# Minibinder design review: bacterial regulatory protein MarR

Target sequence: MLDEQTRYRLLKLLEANPELSQRQLAQALGISVGKVNFCLNALIERGLVKARNFRNSRNKLAYMYFLTPAGFEEKARVSLRYLKQKLQEYETLRSEIEELQNEARRMNVQTGEVLQEEAGQ

Starting binder sequence: SPGGLSKSQRALHLKAALEDAKEDPEKFKRNYEKVKEMFEKYDVFSEANKKDFLEIFEEVLEELKNQ

Modelled complex:
């Protein structure tokens, strides 16, 4: 099962790039071709992706992968879940930094020094 | 890319949309409205990509009218 980042990246690539082969998708995502094949087949079975056979730049027939309307909606849902995940990670990091800064300021006030740093700027 | 679809990507999407519309014109019209609604509901798509996709769908709808 793909993590949210990889699910996001796969759907984002398919949205604009129907010409990418499974090998090219695998290379772009940093996963195996077998994993891409499995994930693409699952997306097709769910009606989120449709495969069509078009001529590529070498004038040879190749499968190209297009998002269906449900696929666009799934991409939107995955994008929002991934954004939420990243916002939670950001808030956790921000809180940790604030706590350390406050702790350092309290220590500096106690010792007669004031810790000064460039705040988020 | 924030600049939208390349010319070749646009051509592939247009060709696929034309084939979809030929297979089932009424389903294509419903799908277009669903995609439009989804673009308005979710703020996760680039404006350039939204413009390109909507232009492709509208071009296909015009082709259906000229049958």
């Amino acid at each position: 099962m793909l993590d949210e980042q990889t699910r996001y990246r796969l759907l984002k690539l398919l949205e604009a790039n129907p010409e990418l082969s499974q090998r090219q998708l695998a290379q772009a995502l940093g996963i195996s071709v077998g994993k891409v094949n499995f994930c693409l087949n699952a997306l097709i079975e769910r009606g989120l992706v449709k495969a069509r056979n078009f001529r590529n730049s070498r004038n040879k027939l190749a499968y190209m992968y297009f998002l269906t309307p449900a696929g666009f909606e799934e991409k939107a849902r995955v994008s929002l879940r991934y954004l939420k995940q990243k916002l939670q990670e950001y808030e956790t990091l921000r809180s940790e930094i604030e706590e350390l800064q406050n702790e350092a300021r309290r220590m500096n006030v106690q010792t007669g020094e004031v810790l000064q740093e460039e705040a988020g700027q | 890319s924030p600049g939208g679809l390349s010319k070749s990507q646009r051509a592939l999407h247009l060709k696929a949309a034309l084939e979809d519309a030929k297979e089932d014109p009424e389903k294509f019209k419903r799908n277009y409205e669903k995609v439009k609604e989804m673009f308005e509901k979710y703020d996760v798509f680039s404006e350039a990509n939204k413009k390109d996709f909507l232009e492709i769908f509208e071009e296909v709808l015009e082709e259906l009218k000229n049958q």

All structures and outcomes here are computed predictions, and none has been confirmed by experiment.

## 1. A16H

A16H gives a far poorer predicted binder than the starting design, which remains the current lead. The alanine in binder helix 1 rests against target strand residues F54 and F66. The variant cannot be placed reliably, so its contacts offer no explanation.

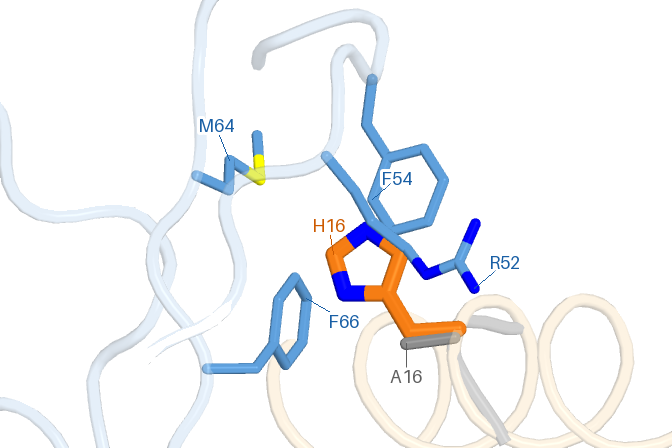
A16H overlaid on the earlier pose, with the old side chain gray, the new one orange and target R52, F54, M64 and F66 blue. Throughout, dashed lines are the polar contacts of just the one model drawn; the text follows the consensus of the predictions, so the two can differ.

## 2. K15W/F53I

K15W/F53I is strongly disfavored by the calculation. In the current lead, binder K15 lies against target F54, while binder F53 meets target E15 and F72. No dependable complex emerges, and either added bulk at 15 or the lost ring at 53 could be responsible.

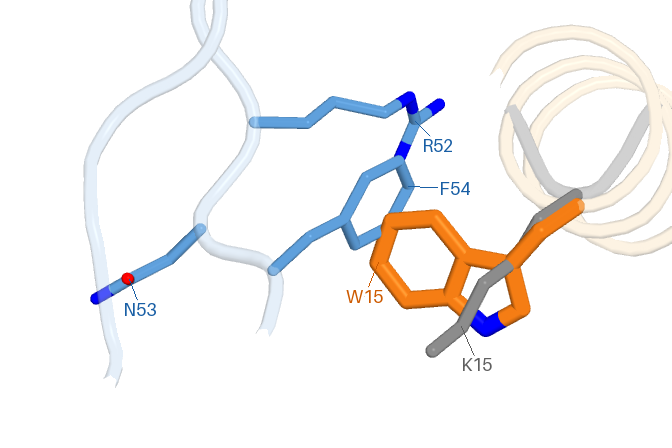
K15W overlaid on the earlier pose, beside target R52, N53 and F54.

## 3. E23A/V44L

With E23A/V44L, predicted binding is greatly reduced. Alanine cannot keep binder E23's salt bridges to target K50 and R52, and leucine enlarges a loop residue that sits against target A76, S79 and L80. The variant's placement is uncertain, leaving lost charge and crowding both plausible.

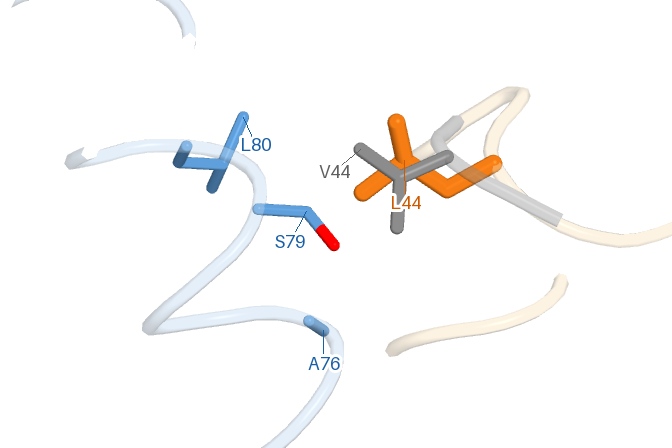
V44L with target A76, S79 and L80.

## 4. K15H/F39M

The K15H/F39M variant is a much poorer predicted binder. Binder K15 originally touches target F54, and F39 in binder helix 2 meets target F72. Losing that aromatic pairing may matter, but there is no trustworthy pose and neither substitution is tested alone.

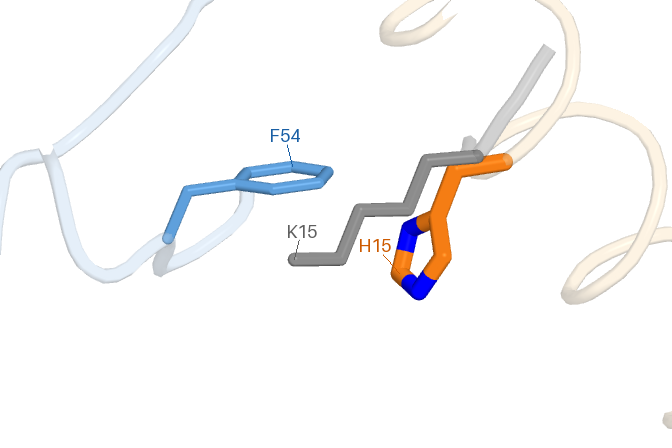
K15H with target F54.

## 5. L5Y/H13V

Predicted binding is sharply reduced by L5Y/H13V. Binder L5 contacts target A16, while binder H13 hydrogen-bonds to the backbone of target E15 and rests on P18 and F66. Valine's side chain cannot form that bond, a possible cause, although the new arrangement is unresolved.

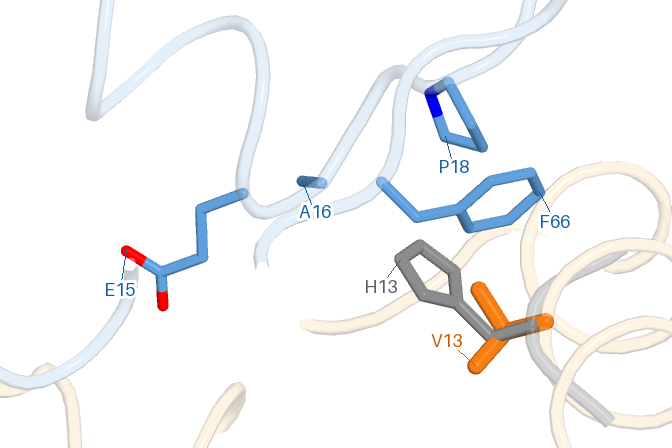
H13V overlaid on the earlier pose, near target E15, A16, P18 and F66.

## 6. N31D

N31D improves predicted binding and becomes the current lead. This helix 2 position touches target P69 before and after, while binder Y42 gains contact with target E73. Aspartate adds a negative charge with little change of shape, but the local contacts do not explain the benefit.

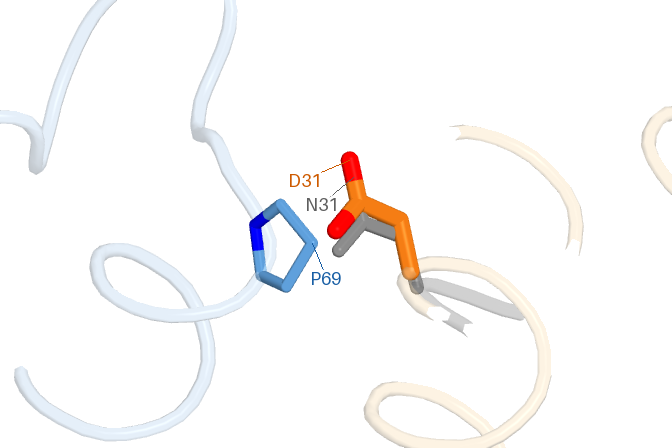
N31D with target P69.

## 7. A16H/F57Y

A16H/F57Y is favored by the calculation, and both substitutions are carried forward. Histidine keeps alanine's contacts with target F54 and F66, reaches K50 and R52, and hydrogen-bonds to R52, although binder E19 loses its salt bridge to that arginine. In binder helix 3, Y57 grazes target P69, where F57 had no persistent contact.

A16H alone is strongly disfavored in trial 1, so its value appears to depend on binder D31, Y57 or both.

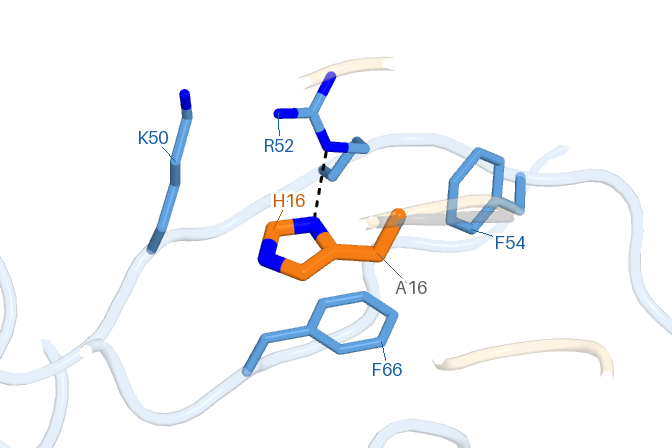
A16H with target K50, R52, F54 and F66.

## 8. F45H/F53W

F45H/F53W makes a far poorer predicted binder than the current lead. Binder loop residue F45 nestles among target E15, F72, K75 and A76, whereas histidine only skims the last three. Binder W53 retains the contacts with target E15 and F72, so suspicion falls on the smaller, more polar ring at 45.

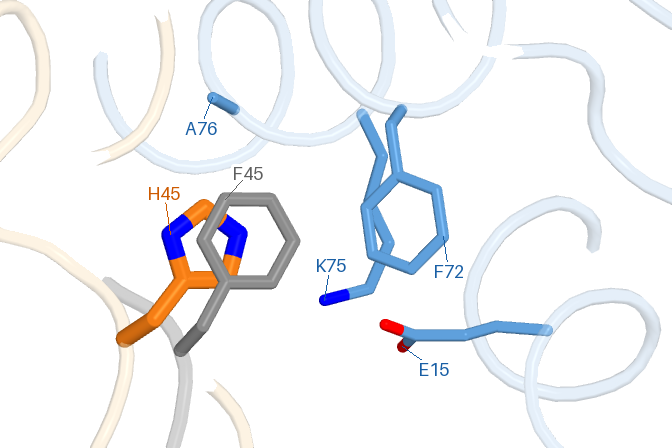
F45H with target E15, F72, K75 and A76.

## 9. Q9S/Y42N

The calculation heavily disfavors Q9S/Y42N. Binder Q9 hydrogen-bonds to target N17 and the A16 backbone, while binder Y42 hydrogen-bonds to target E73 and lies along A76, R77 and L80. Both replacements are shorter and may fail to reach these partners, though no reliable pose confirms it.

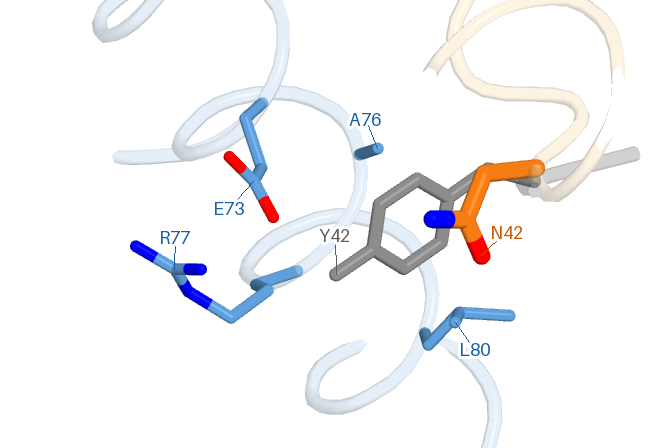
Y42N overlaid on the earlier pose, beside target E73, A76, R77 and L80.

## 10. H16W

H16W greatly reduces predicted binding. Binder H16 fits among target K50, R52, F54 and F66 and hydrogen-bonds to R52. The tryptophan variant finds no convincing placement, perhaps because its double ring is too large for this site.

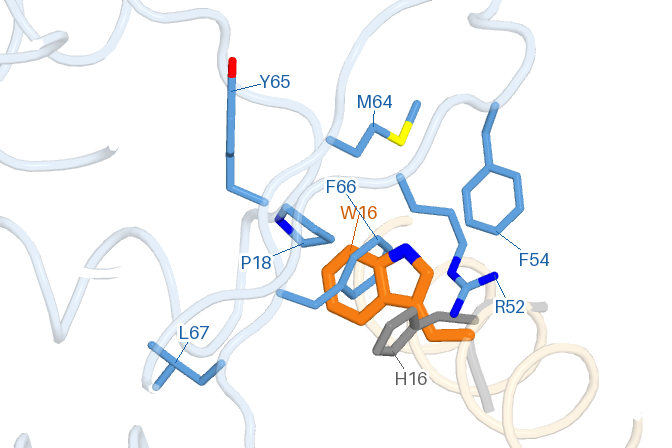
H16W overlaid on the earlier pose, with target residues including R52, F54, M64 and F66.

## 11. Q9V/E19L

Predicted binding is essentially unchanged by Q9V/E19L, and the current lead stays. Binder V9 trades glutamine's hydrogen bonds for contact with target P18, and binder L19 meets target R52 and F54 as glutamate did. Binder F45 loses contact with target E15. Neither polar side chain appears essential, unless the two effects cancel.

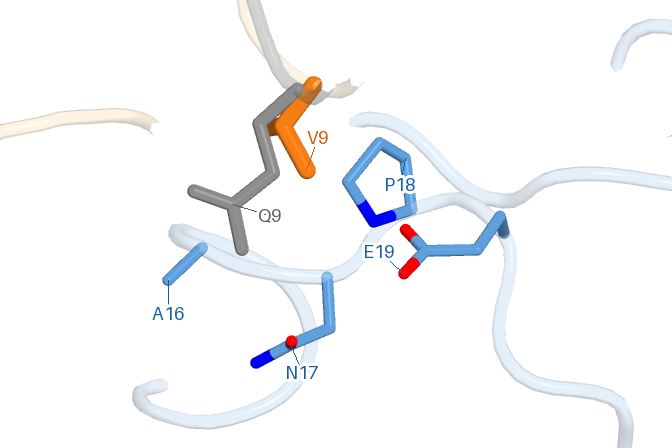
Q9V with target A16, N17, P18 and E19.

## 12. E37K/M38T

E37K/M38T yields a better predicted binder, which takes over as the current lead. In helix 2, position 37 has no lasting target contact in either form, and T38 keeps methionine's contacts with target F72 and E73. Binder K34 now meets target P69, and binder F39 regains target F72. The helix may sit more snugly, but neither substitution can be credited alone.

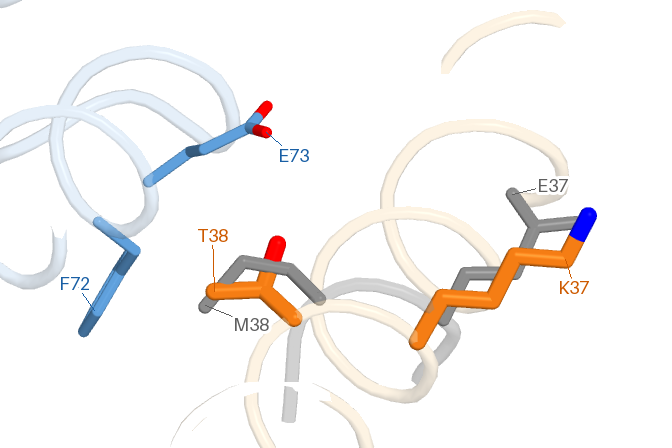
M38T and E37K with target F72 and E73.

## 13. Q9R/D20N

Q9R/D20N leaves predicted binding about the same and is not adopted. Binder R9 keeps the hydrogen bond to target N17 and adds a salt bridge to target E19. Neutral N20 replaces aspartate's salt bridges to target K50 and R52 with a hydrogen bond to R52.

Elsewhere, binder L12 gains contact with target F66, binder H13 and N49 lose their hydrogen bonds to target E15, and binder E23 loses its bridge to target K50. Gains and losses may roughly balance.

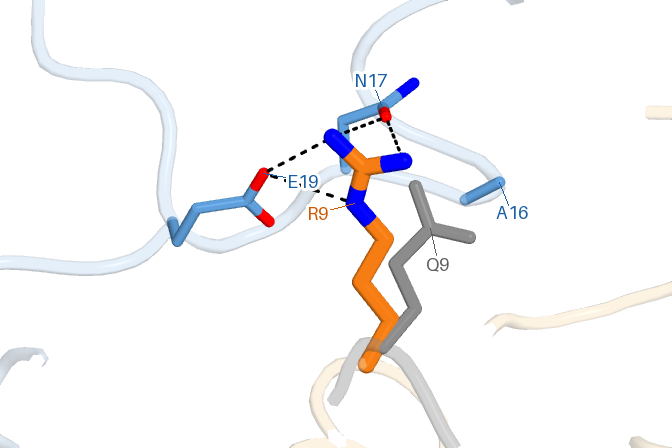
Q9R with target A16, N17 and E19.

## 14. H13L/F53I

H13L/F53I is strongly disfavored by the calculation. Binder L13 still touches target P18 and F66 but lacks the bond to the E15 backbone, and binder I53 keeps target F72 while losing E15. Other helix 1 contacts with target A16, P18 and F54 disappear, while polar links to target E19 and R52 form. Both substitutions release target E15, which may account for the decline.

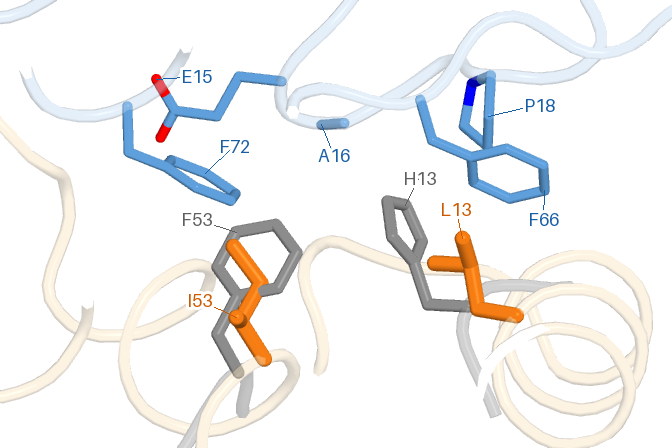
H13L and F53I with target E15, A16, P18, F66 and F72.

## 15. E23D/D31L

With E23D/D31L, the design is a much poorer predicted binder. Shortening binder E23 may pull its charge away from target K50 and R52, and leucine removes the acidic group beside target P69. The modelled complex is too uncertain to distinguish these explanations.

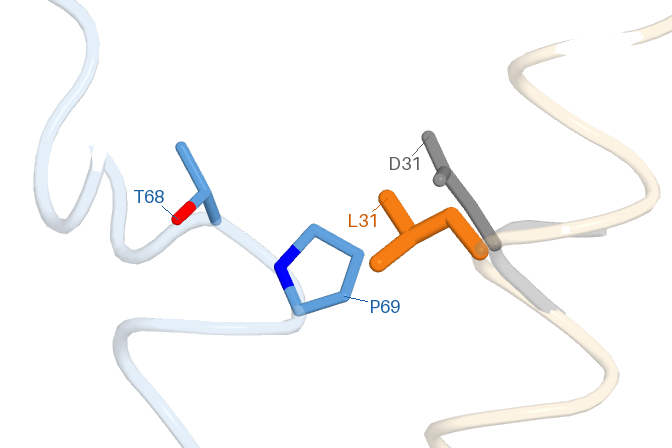
D31L overlaid on the earlier pose, near target T68 and P69.

## 16. Y42I

Predicted binding is severely reduced by Y42I. The binder's tyrosine hydrogen-bonds to target E73 and covers A76 and L80, whereas isoleucine holds no consistent contact. The binder shifts, and its H16 loses target K50, F54 and the hydrogen bond to R52. Tyrosine therefore seems to help position the whole binder.

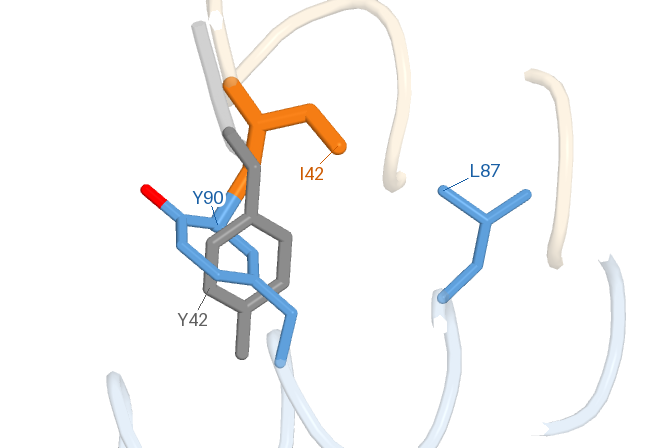
Y42I with the old binder overlaid on the new pose, showing target L87 and Y90.

## 17. H13I/H16A

The calculation strongly disfavors H13I/H16A. Both binder histidines contact target F66, with H13 hydrogen-bonding to the target E15 backbone and H16 to target R52. Without them the binder docks differently, placing its I13 against target A76, S79 and L80 and its A16 against target R77. Together, the histidines probably help orient helix 1.

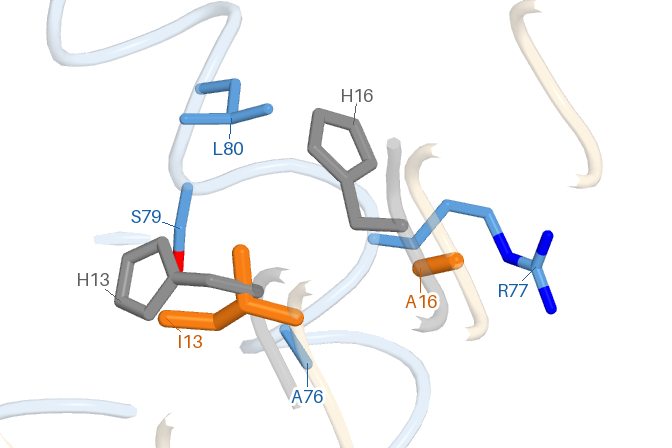
H13I and H16A with the old binder overlaid on the new pose, showing target A76, R77, S79 and L80.

## 18. Y42N

Y42N alone produces a far poorer predicted binder. No credible pose remains, and asparagine is presumably too short to span target E73, A76 and L80 as tyrosine does. This substitution could be enough to explain trial 9, although the background differs.

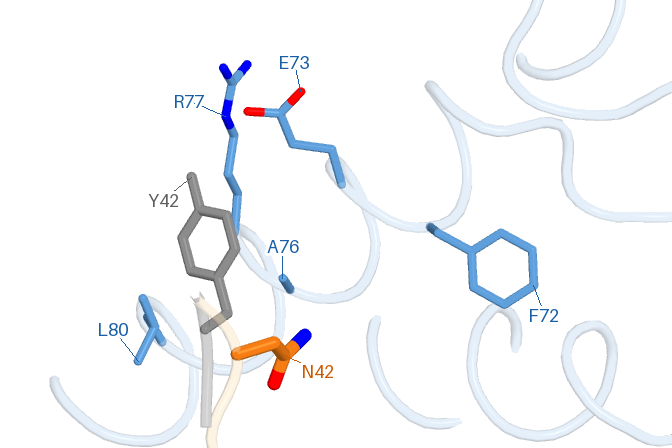
Y42N overlaid on the earlier pose, beside target F72, E73, A76, R77 and L80.

## 19. F45I

F45I reduces predicted binding by a wide margin. Isoleucine only brushes target E15, F72 and K75 and loses phenylalanine's contact with A76. The binder moves, separating its L12 from target P18 and its K15 from target F54, and breaking its H13 bond to the target E15 backbone. As with histidine here, incomplete filling of the site is a likely cause.

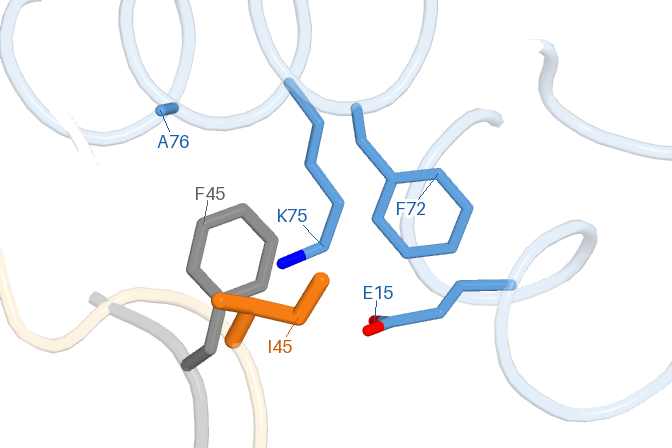
F45I with target E15, F72, K75 and A76.

## Final design

The best design is the lead from trial 12, carrying A16H/N31D/E37K/M38T/F57Y. It is a far better predicted binder than the start, and its interface is modelled with confidence.

Final binder sequence: SPGGLSKSQRALHLKHALEDAKEDPEKFKRDYEKVKKTFEKYDVFSEANKKDFLEIYEEVLEELKNQ

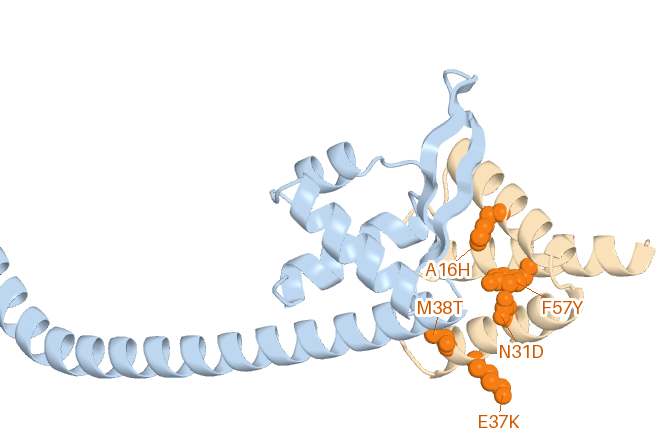
The whole final complex, with the target pale blue, the binder pale orange and side chains that differ from the start as orange spheres.

## What MarR wants from a binder

The predictions most clearly favor two aromatic residues in the binder loop: Y42, hydrogen-bonded to target E73 and lying over A76 and L80, and F45, seated among target E15, F72, K75 and A76. Hydrophobicity alone appears insufficient, since isoleucine replaces neither.

In helix 1, they favor H13 for its bond to the target E15 backbone and, alongside D31 and Y57, H16 against target R52, F54 and F66. Acidic D20 and E23 complement target K50 and R52, although D20N is tolerated with Q9R. Elsewhere on the binder, they favor D31 beside target P69, the K37/T38 pair, and F39 and F53 against target F72. Support for binder H13, E23, F39 and F53 comes only from paired substitutions, while binder positions 9 and 19 appear more permissive.

The predictions argue against smaller side chains at binder positions 42 and 45, tryptophan at 16, and combinations that remove the H13 hydrogen bond or shorten or neutralize E23.